# Reshaping a minibinder against a bacterial HIT domain-containing protein

The starting design is a 69-residue minibinder that lays its first strand along a strand of the target, a bacterial HIT domain-containing protein. All structures and binding outcomes here are predictions, with no affinity measurements behind them.

Target sequence: MPADFLRPDPPAAGCELCHESGGTLVWQDDAWRVIRIADANFPGFYRVVSRQHVAEFSDLDDAARARAMTLVAVVERALRETLAPTKVNLAALGNMVPHLHWHVIARFDWDSHFPQPIWGARQREVQPPAAERLAQRLTGLDERVATALSRAS

Starting binder: MSRAERLFRETLRLFLRNAEANPGEDTVLVSIARRDEDGRLTVTFRRRRNPETGEFEISATVEYEPRRR

Co-folded model of the target and the binder:
């Protein structure tokens, strides 16, 4: 009998990402959801979220892991082409929301926290906020991300 | 109900929820793709604020890309 050792858990009653989008929904398919997180300090901030409740990255099978990284890379490329950031940060943490999600965050060497992660210590005040400074570049970013994800699907 | 009709209704429902949650956003977009044995179906709803009039405009697209044989 074949075994599926890496099955996702059923929806968890208290899990925010099982029952809500978790942000502004930009794109989804049968297995994945891509959302934008509103943050004035980090305006190019997306998450690639498993639609099923999956606790850890290694709970996915090989094909699902490869697919997740393809989507992460697509989002990263869209950020690079649109915002020309100093770096893009990629992270899957899950301490607060233990449902698999990959952060994809455009970072600038002038942003409020650089070189610290966005969850670390503020390094400087930024005025106007990054979202205002980048406002014209941010126009249409969600659509570019969604279009790129659909083409990679 | 056809697969396309189901996806259209699902995408619309999620779009309306997303738009309600973000009333001040100039652009709200939801795009959902479904792949089956015959190809990929993608439905996209978008709401954009027209910069000339200040009014919101809503559009939808449905795309089908057949599997290459």
């Amino acid at each position: 009998m074949p075994a599926d050792f890496l099955r996702p858990d059923p929806p968890a009653a208290g899990c925010e990402l099982c029952h809500e989008s978790g942000g502004t929904l930009v794109w989804q398919d049968d297995a994945w959801r891509v959302i934008r997180i509103a943050d004035a300090n980090f305006p190019g901030f997306y998450r690639v979220v498993s639609r099923q409740h999956v606790a850890e990255f290694s709970d996915l099978d090989d094909a699902a892991r490869a697919r997740a990284m393809t989507l992460v890379a697509v989002v990263e490329r869209a950020l690079r082409e649109t915002l020309a950031p100093t770096k893009v940060n990629l992270a899957a943490l899950g301490n607060m929301v233990p449902h698999l999600h990959w952060h994809v965050i455009a970072r600038f060497d002038w942003d409020s926290h650089f070189p610290q992660p966005i969850w670390g210590a503020r390094q400087r005040e930024v005025q106007p906020p990054a979202a205002e400074r980048l406002a014209q570049r941010l126009t249409g970013l969600d659509e570019r991300v969604a279009t790129a994800l659909s083409r990679a699907s | 109900m056809s697969r396309a009709e189901r996806l259209f209704r699902e995408t619309l429902r999620l779009f309306l929820r997303n738009a309600e949650a973000n009333p001040g956003e100039d652009t709200v977009l939801v795009s959902i793709a479904r792949r089956d044995e015959d190809g990929r179906l993608t439905v996209t709803f978008r709401r954009r604020r027209n910069p000339e009039t200040g009014e919101f405009e809503i559009s939808a697209t449905v795309e089908y890309e057949p599997r290459r044989r």

The backbones of binder Ser31 and Ala33 hydrogen-bond to the target strand spanning Val26 to Gln28. The binder's helix 1 lies over target Leu25 and Gln28, while its strand 2 faces the target helix running from Asp142 to Arg151. Each round mutates the binder and compares it with the baseline, the best design so far.

## Helix 1 and the neighboring strands

Round 1. What does Glu10→Ala + Leu29→Phe + Thr42→Val + Arg48→Glu do, spread over helix 1 and both strands?

Result: Predicted affinity decreases, and the variant has no reliable placement. In the baseline, Glu10 hydrogen-bonds to target Gln28, Leu29 rests against target Val26 and Glu143, Thr42 grazes target Ser150, and Arg48 has no lasting contact. Alanine cannot make that side-chain bond and phenylalanine needs more room, but the responsible mutation cannot be singled out.

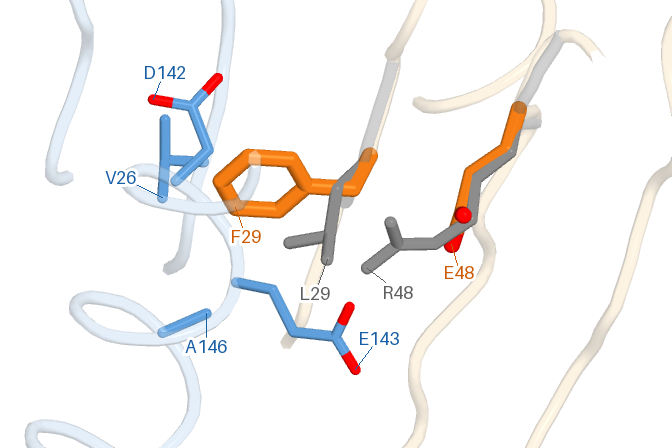
Leu29→Phe and Arg48→Glu, overlaid on the baseline pose near target Val26 and Glu143, with old side chains gray, new ones orange and target residues blue. Throughout, dashed lines are the polar contacts of just the one model drawn; the text goes by what most predictions agree on, which may be fewer bonds.

Round 2. How about Glu10→Leu + Arg34→Asn + Arg40→Asp + Arg48→Ser, which removes three arginines?

Result: Predicted affinity is about unchanged, although the binder repositions. Leu10 exchanges the bond to target Gln28 for packing on target Leu6. Asn34 meets target Phe5, giving up a salt bridge to target Asp30 but escaping the like charge of target Arg51. Asp40 loses its bonds to the target backbone, Ser48 stays clear, and binder Thr42 settles against target Ser150. Gains and losses may cancel.

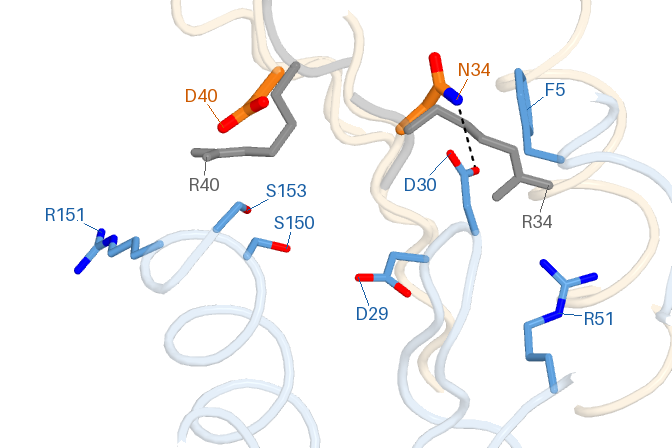
Arg34→Asn and Arg40→Asp, with target Phe5, Asp30, Arg51, Ser150 and Ser153.

Round 3. What if Glu10→Asp shortens the helix 1 acid while keeping its charge?

Result: The mutation is computed to be unfavorable. No dependable pose emerges, so its contacts are unknown. Aspartate may fall short of target Gln28 and suits helices less well than glutamate. Leucine, accepted in round 2 alongside other mutations, is a good helix former with different packing available.

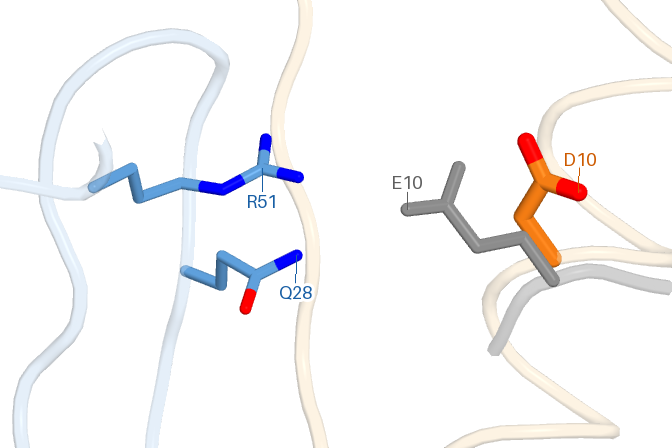
Glu10→Asp, with target Gln28 and Arg51.

## The arginine-rich strands

Round 4. What follows from Arg40→Asn in strand 2?

Result: The computed affinity holds roughly steady. Arginine hydrogen-bonds to the backbone of target Ser150 and Ser153. Asparagine keeps the Ser150 bond and the packing on Ser153, suggesting that positive charge is unnecessary here.

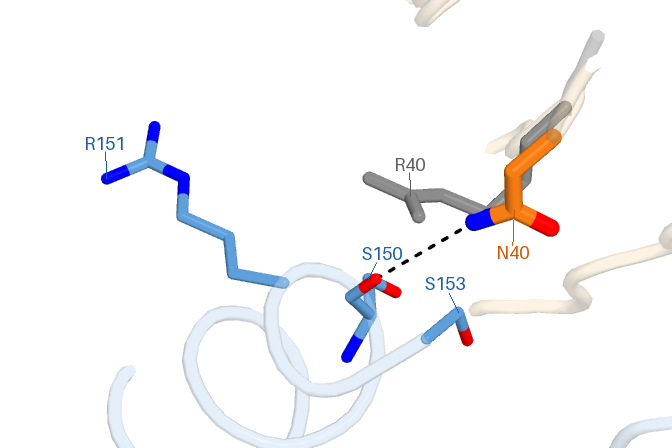
Arg40→Asn beside target Ser150, Arg151 and Ser153.

Round 5. And Arg48→Met, farther along the same strand?

Result: The mutation is computed to be about neutral, with the caveat that the variant's pose is uncertain. Arg48 has no persistent partner in the baseline, so losing its charge may cost little.

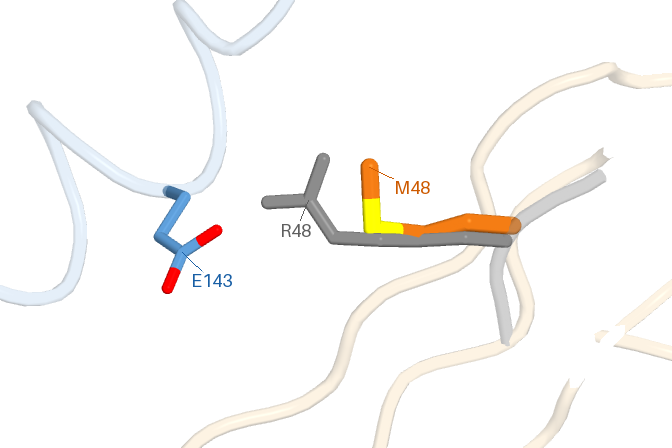
Arg48→Met, with target Glu143.

Round 6. How does the all-polar set Glu10→Lys + Leu29→Lys + Arg35→Gln + Thr42→Asn fare?

Result: It is predicted to destabilize the complex, and no trustworthy pose is found. The set reverses the charge of target Gln28's partner and puts a charge where leucine meets target Val26. It also replaces Arg35, which bonds to the backbone of target Ser153, and the lightly engaged Thr42. Any of these could contribute.

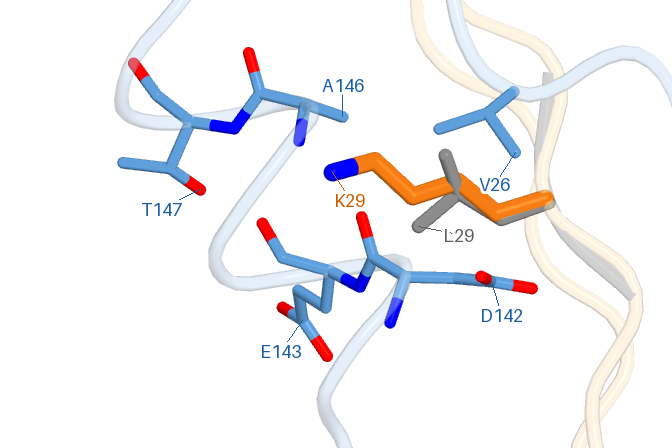
Leu29→Lys, overlaid on the baseline pose near target Val26, Asp142 and Glu143.

Round 7. What does Arg35→Gln do by itself?

Result: Predicted affinity hardly moves. The bond to target Ser153 disappears and glutamine only brushes target Asp30. That bond therefore seems dispensable, and this mutation alone does not account for round 6.

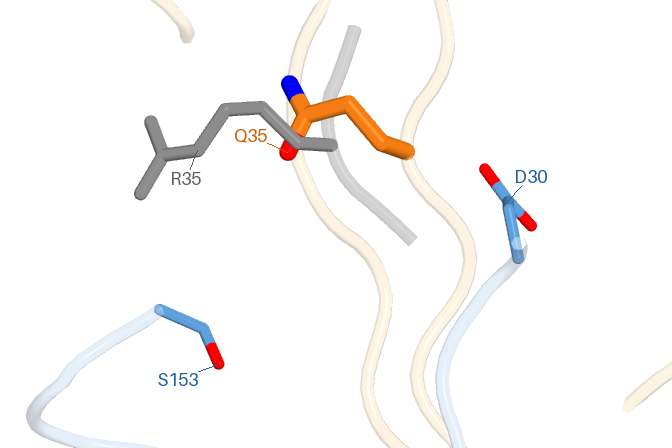
Arg35→Gln, with target Asp30 and Ser153.

Round 8. What happens when Arg46→Trp puts a large aromatic ring on strand 2?

Result: The complex is predicted to be about as stable as before. Arginine packs against target Glu143 and forms a salt bridge with it, whereas tryptophan scarcely reaches it. Surface salt bridges often yield little net benefit, because water also satisfies both charges.

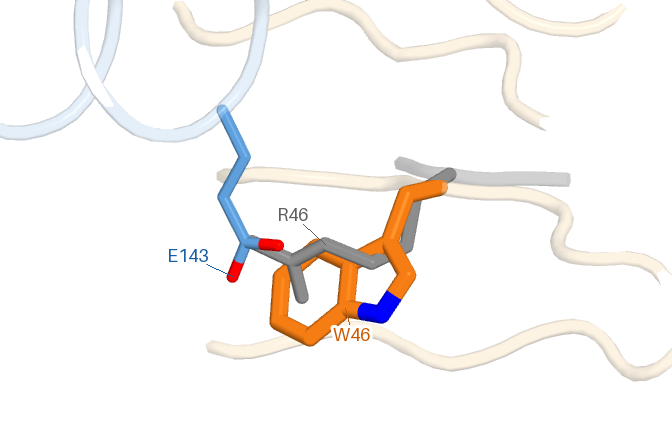
Arg46→Trp beside target Glu143.

Round 9. What if Arg40→Ala trims the side chain to a methyl group?

Result: There is no appreciable change in predicted affinity. Alanine keeps none of the contacts with target Ser150 and Ser153. Together with rounds 2 and 4, this suggests that position 40 contributes little in this pose.

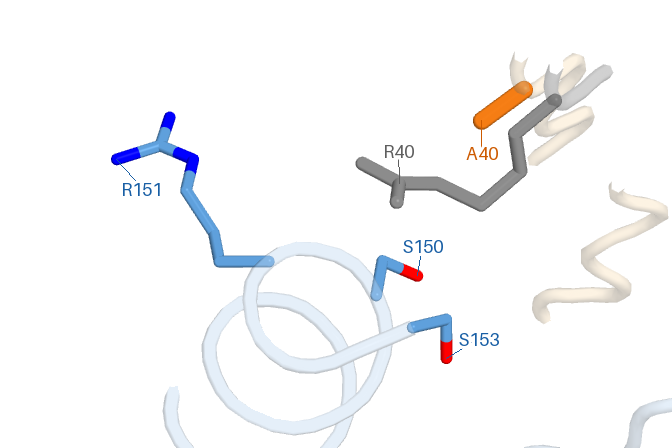
Arg40→Ala, with target Ser150, Arg151 and Ser153.

## Strand 1 beside target Gln28

Round 10. How does Ile32→Phe, in the paired strand, compare?

Result: Predicted affinity increases greatly, and this variant becomes the baseline. Isoleucine touches only target Gln28, while the phenyl ring extends over Asp29 too. Binder Leu14 also gains packing on target Gln28, and binder Arg34 no longer sits close to target Arg51. Broader coverage and less repulsion plausibly explain the gain, since even polar residues offer carbon atoms for a ring to lie against.

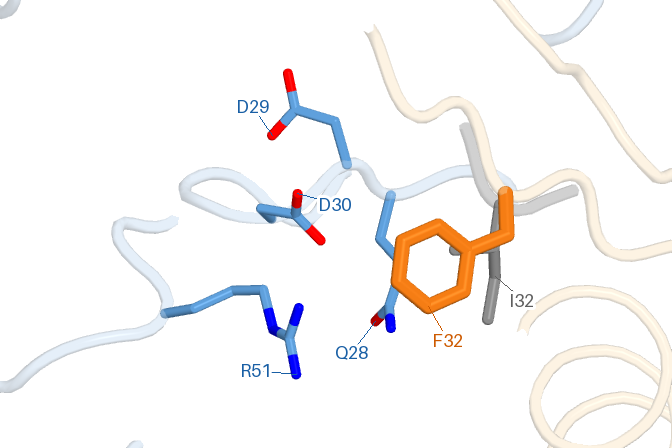
Ile32→Phe, with target Gln28, Asp29, Asp30 and Arg51.

Round 11. With Phe32 in place, what does the adjacent Ala33→Gln do?

Result: It is predicted to stabilize the complex and joins the baseline. Glutamine retains alanine's packing on target Trp27 and backbone pairing with target Gln28. It also reaches target Ser150, packing against it and hydrogen-bonding to its backbone, while binder Arg35 and Arg40 gain bonds to the backbone of target Ala152. These additions apparently outweigh some lost helix 1 packing and the approach of Arg35 to target Arg67.

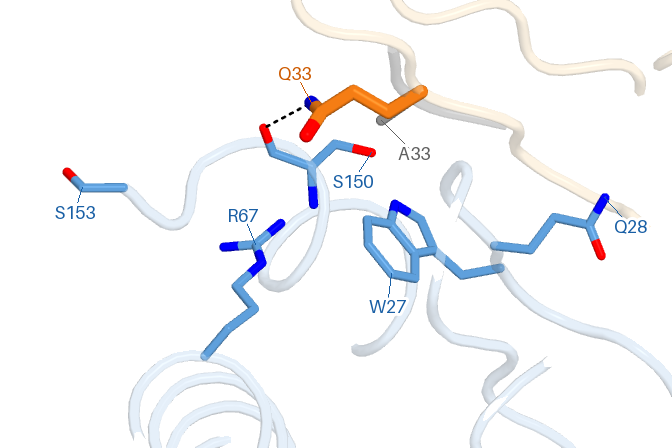
Ala33→Gln, with target Trp27, Gln28, Ser150 and Ser153.

Round 12. What comes of Leu12→Arg + Phe32→Asn + Glu37→Asp + Arg67→Pro, which alters helix 1, strand 1 and two loop positions?

Result: The combination is computed to be favorable, and all four mutations enter the baseline. The binder moves, apparently sliding its strand by one residue, so that Val30 and Asn32 now supply the backbone pairing. Where phenylalanine covered target Gln28 and Asp29, asparagine hydrogen-bonds to target Trp27, Ser150 and Ser153.

Binder Glu10 gains a salt bridge to target Arg51, Asn22 bonds to target Thr24, and Val28 packs on the target helix as Leu29 leaves it. Positions 12, 37 and 67 have no stable target contact before or after. Asn32 is thus a tempting explanation, but it is never tested alone.

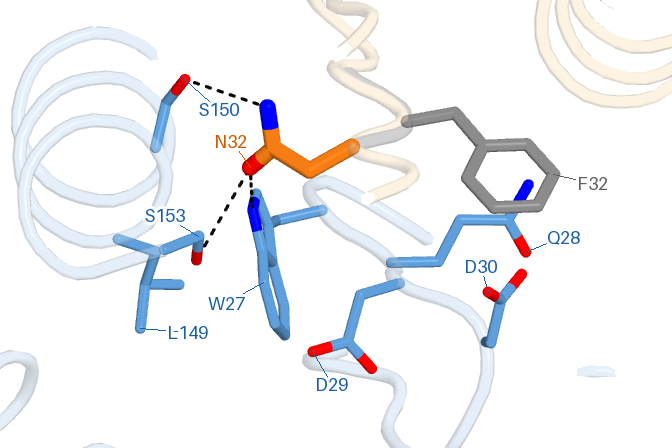
Phe32→Asn, with target Trp27, Gln28, Ser150 and Ser153.

## The paired strand and its flanks

Round 13. How does this baseline respond to Glu10→Leu + Leu14→Tyr + Arg40→Asp + Arg46→Asp?

Result: Predicted affinity decreases sharply. Leu10 loses the salt bridge to target Arg51, Asp40 the bonds to target Ser150 and Ser153, and Asp46 the salt bridge to target Glu143. Tyr14 adds target Gln28 to leucine's contact with Leu25, but the binder shifts and Val28 leaves target Asp142 and Glu143. Two of these mutations were tolerated in round 2, so tolerance may depend on the pose and accompanying changes.

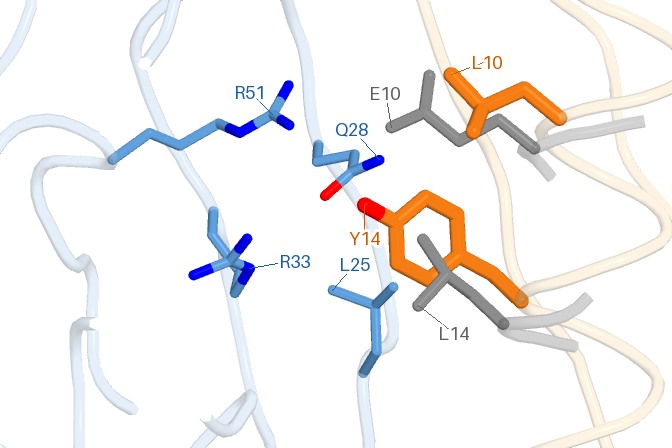
Leu14→Tyr and Glu10→Leu, with target Leu25, Gln28 and Arg51.

Round 14. What about the single strand 1 mutation Leu29→Tyr?

Result: It is predicted to destabilize the complex severely. Leucine nestles against target Leu25, Val26 and Trp27, whereas tyrosine lies on target Glu143 and Ala146. Binder Ser31 resumes its original backbone pairing, while Asn22 and Val28 lose contacts gained in round 12. The larger ring seems to favor the earlier strand alignment at the expense of the newer one.

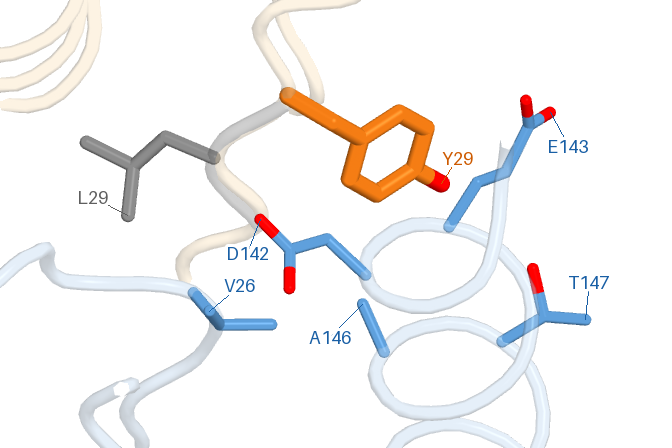
Leu29→Tyr, with the baseline overlaid on the new pose near target Val26, Glu143 and Ala146.

Round 15. What is the effect of Glu10→Asp + Val30→Thr + Arg40→Gln + Arg46→Asp?

Result: The set is computed to be unfavorable. Asp10 no longer reaches target Arg51. Thr30 keeps valine's backbone pairing and contact with target Trp27 but loses target Ala146, and Gln40 only skims target Ser150 and Ser153. Asp46 faces target Glu143 with a like charge, potentially costlier than simply removing the salt bridge. The individual contributions remain unresolved.

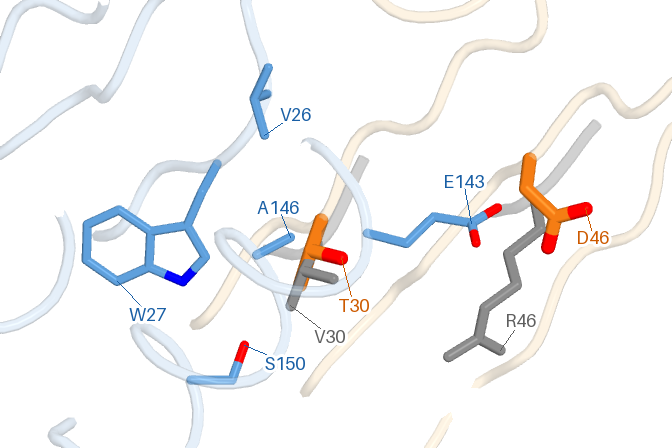
Val30→Thr and Arg46→Asp, with target Trp27, Glu143 and Ala146.

Round 16. What does Ser31→Leu do in the middle of strand 1?

Result: The modelled affinity decreases. Leucine still packs on target Gln28 but cannot make serine's side-chain hydrogen bond. The binder also loses Glu10's salt bridge to target Arg51 and Asn32's bond to target Trp27. New contacts with target Asp29 and Asp30 evidently fail to compensate, suggesting that a small polar residue fits best.

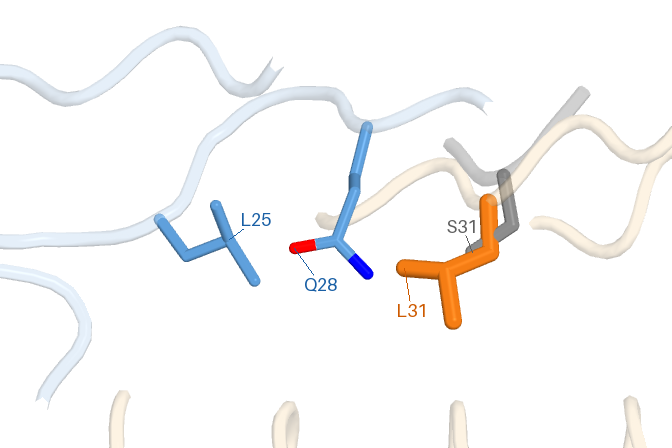
Ser31→Leu, with target Leu25 and Gln28.

## What the target wants

The best design comes from round 12, with a confidently modelled interface and much higher predicted affinity than the start. It carries Leu12→Arg + Ile32→Asn + Ala33→Gln + Glu37→Asp + Arg67→Pro.

Final binder: MSRAERLFRETRRLFLRNAEANPGEDTVLVSNQRRDDDGRLTVTFRRRRNPETGEFEISATVEYEPPRR

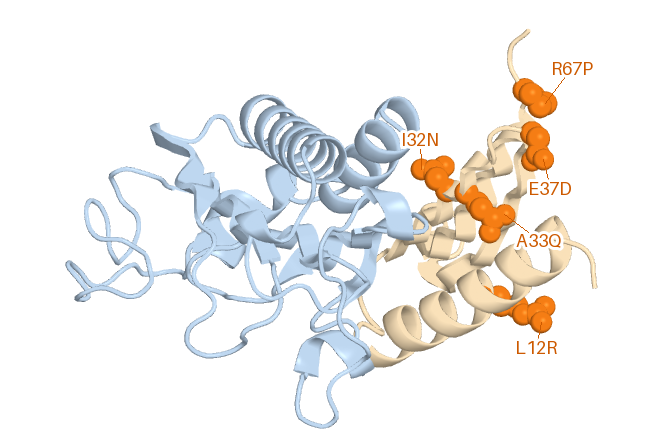
The final complex, with the target pale blue, the binder pale orange and side chains differing from the start as orange spheres.

The predictions favor a binder strand paired with target Val26 through Gln28. In the final alignment, compact hydrophobic residues anchor it: binder Val28 and Val30 face the target helix around Ala146, and Leu29 lies along the target strand. Small polar residues follow, with Ser31 bonding to target Gln28 and Asn32 to target Trp27, Ser150 and Ser153. Side-chain preferences appear to depend on alignment, since the earlier pose favors phenylalanine at 32 and glutamine at 33.

Around this core, the favored design places binder Leu14 and Asn18 on target Leu25 and Glu10 opposite target Arg51. Binder Arg46 and Arg48 complement target Glu143, although arginines at 35, 40 and 46 are individually replaceable in the starting pose. The models argue against tyrosine at 29, leucine at 31 and shortening Glu10 to aspartate. Less certainly, because the evidence comes from combined mutations, they also disfavor an acid at 46 facing target Glu143.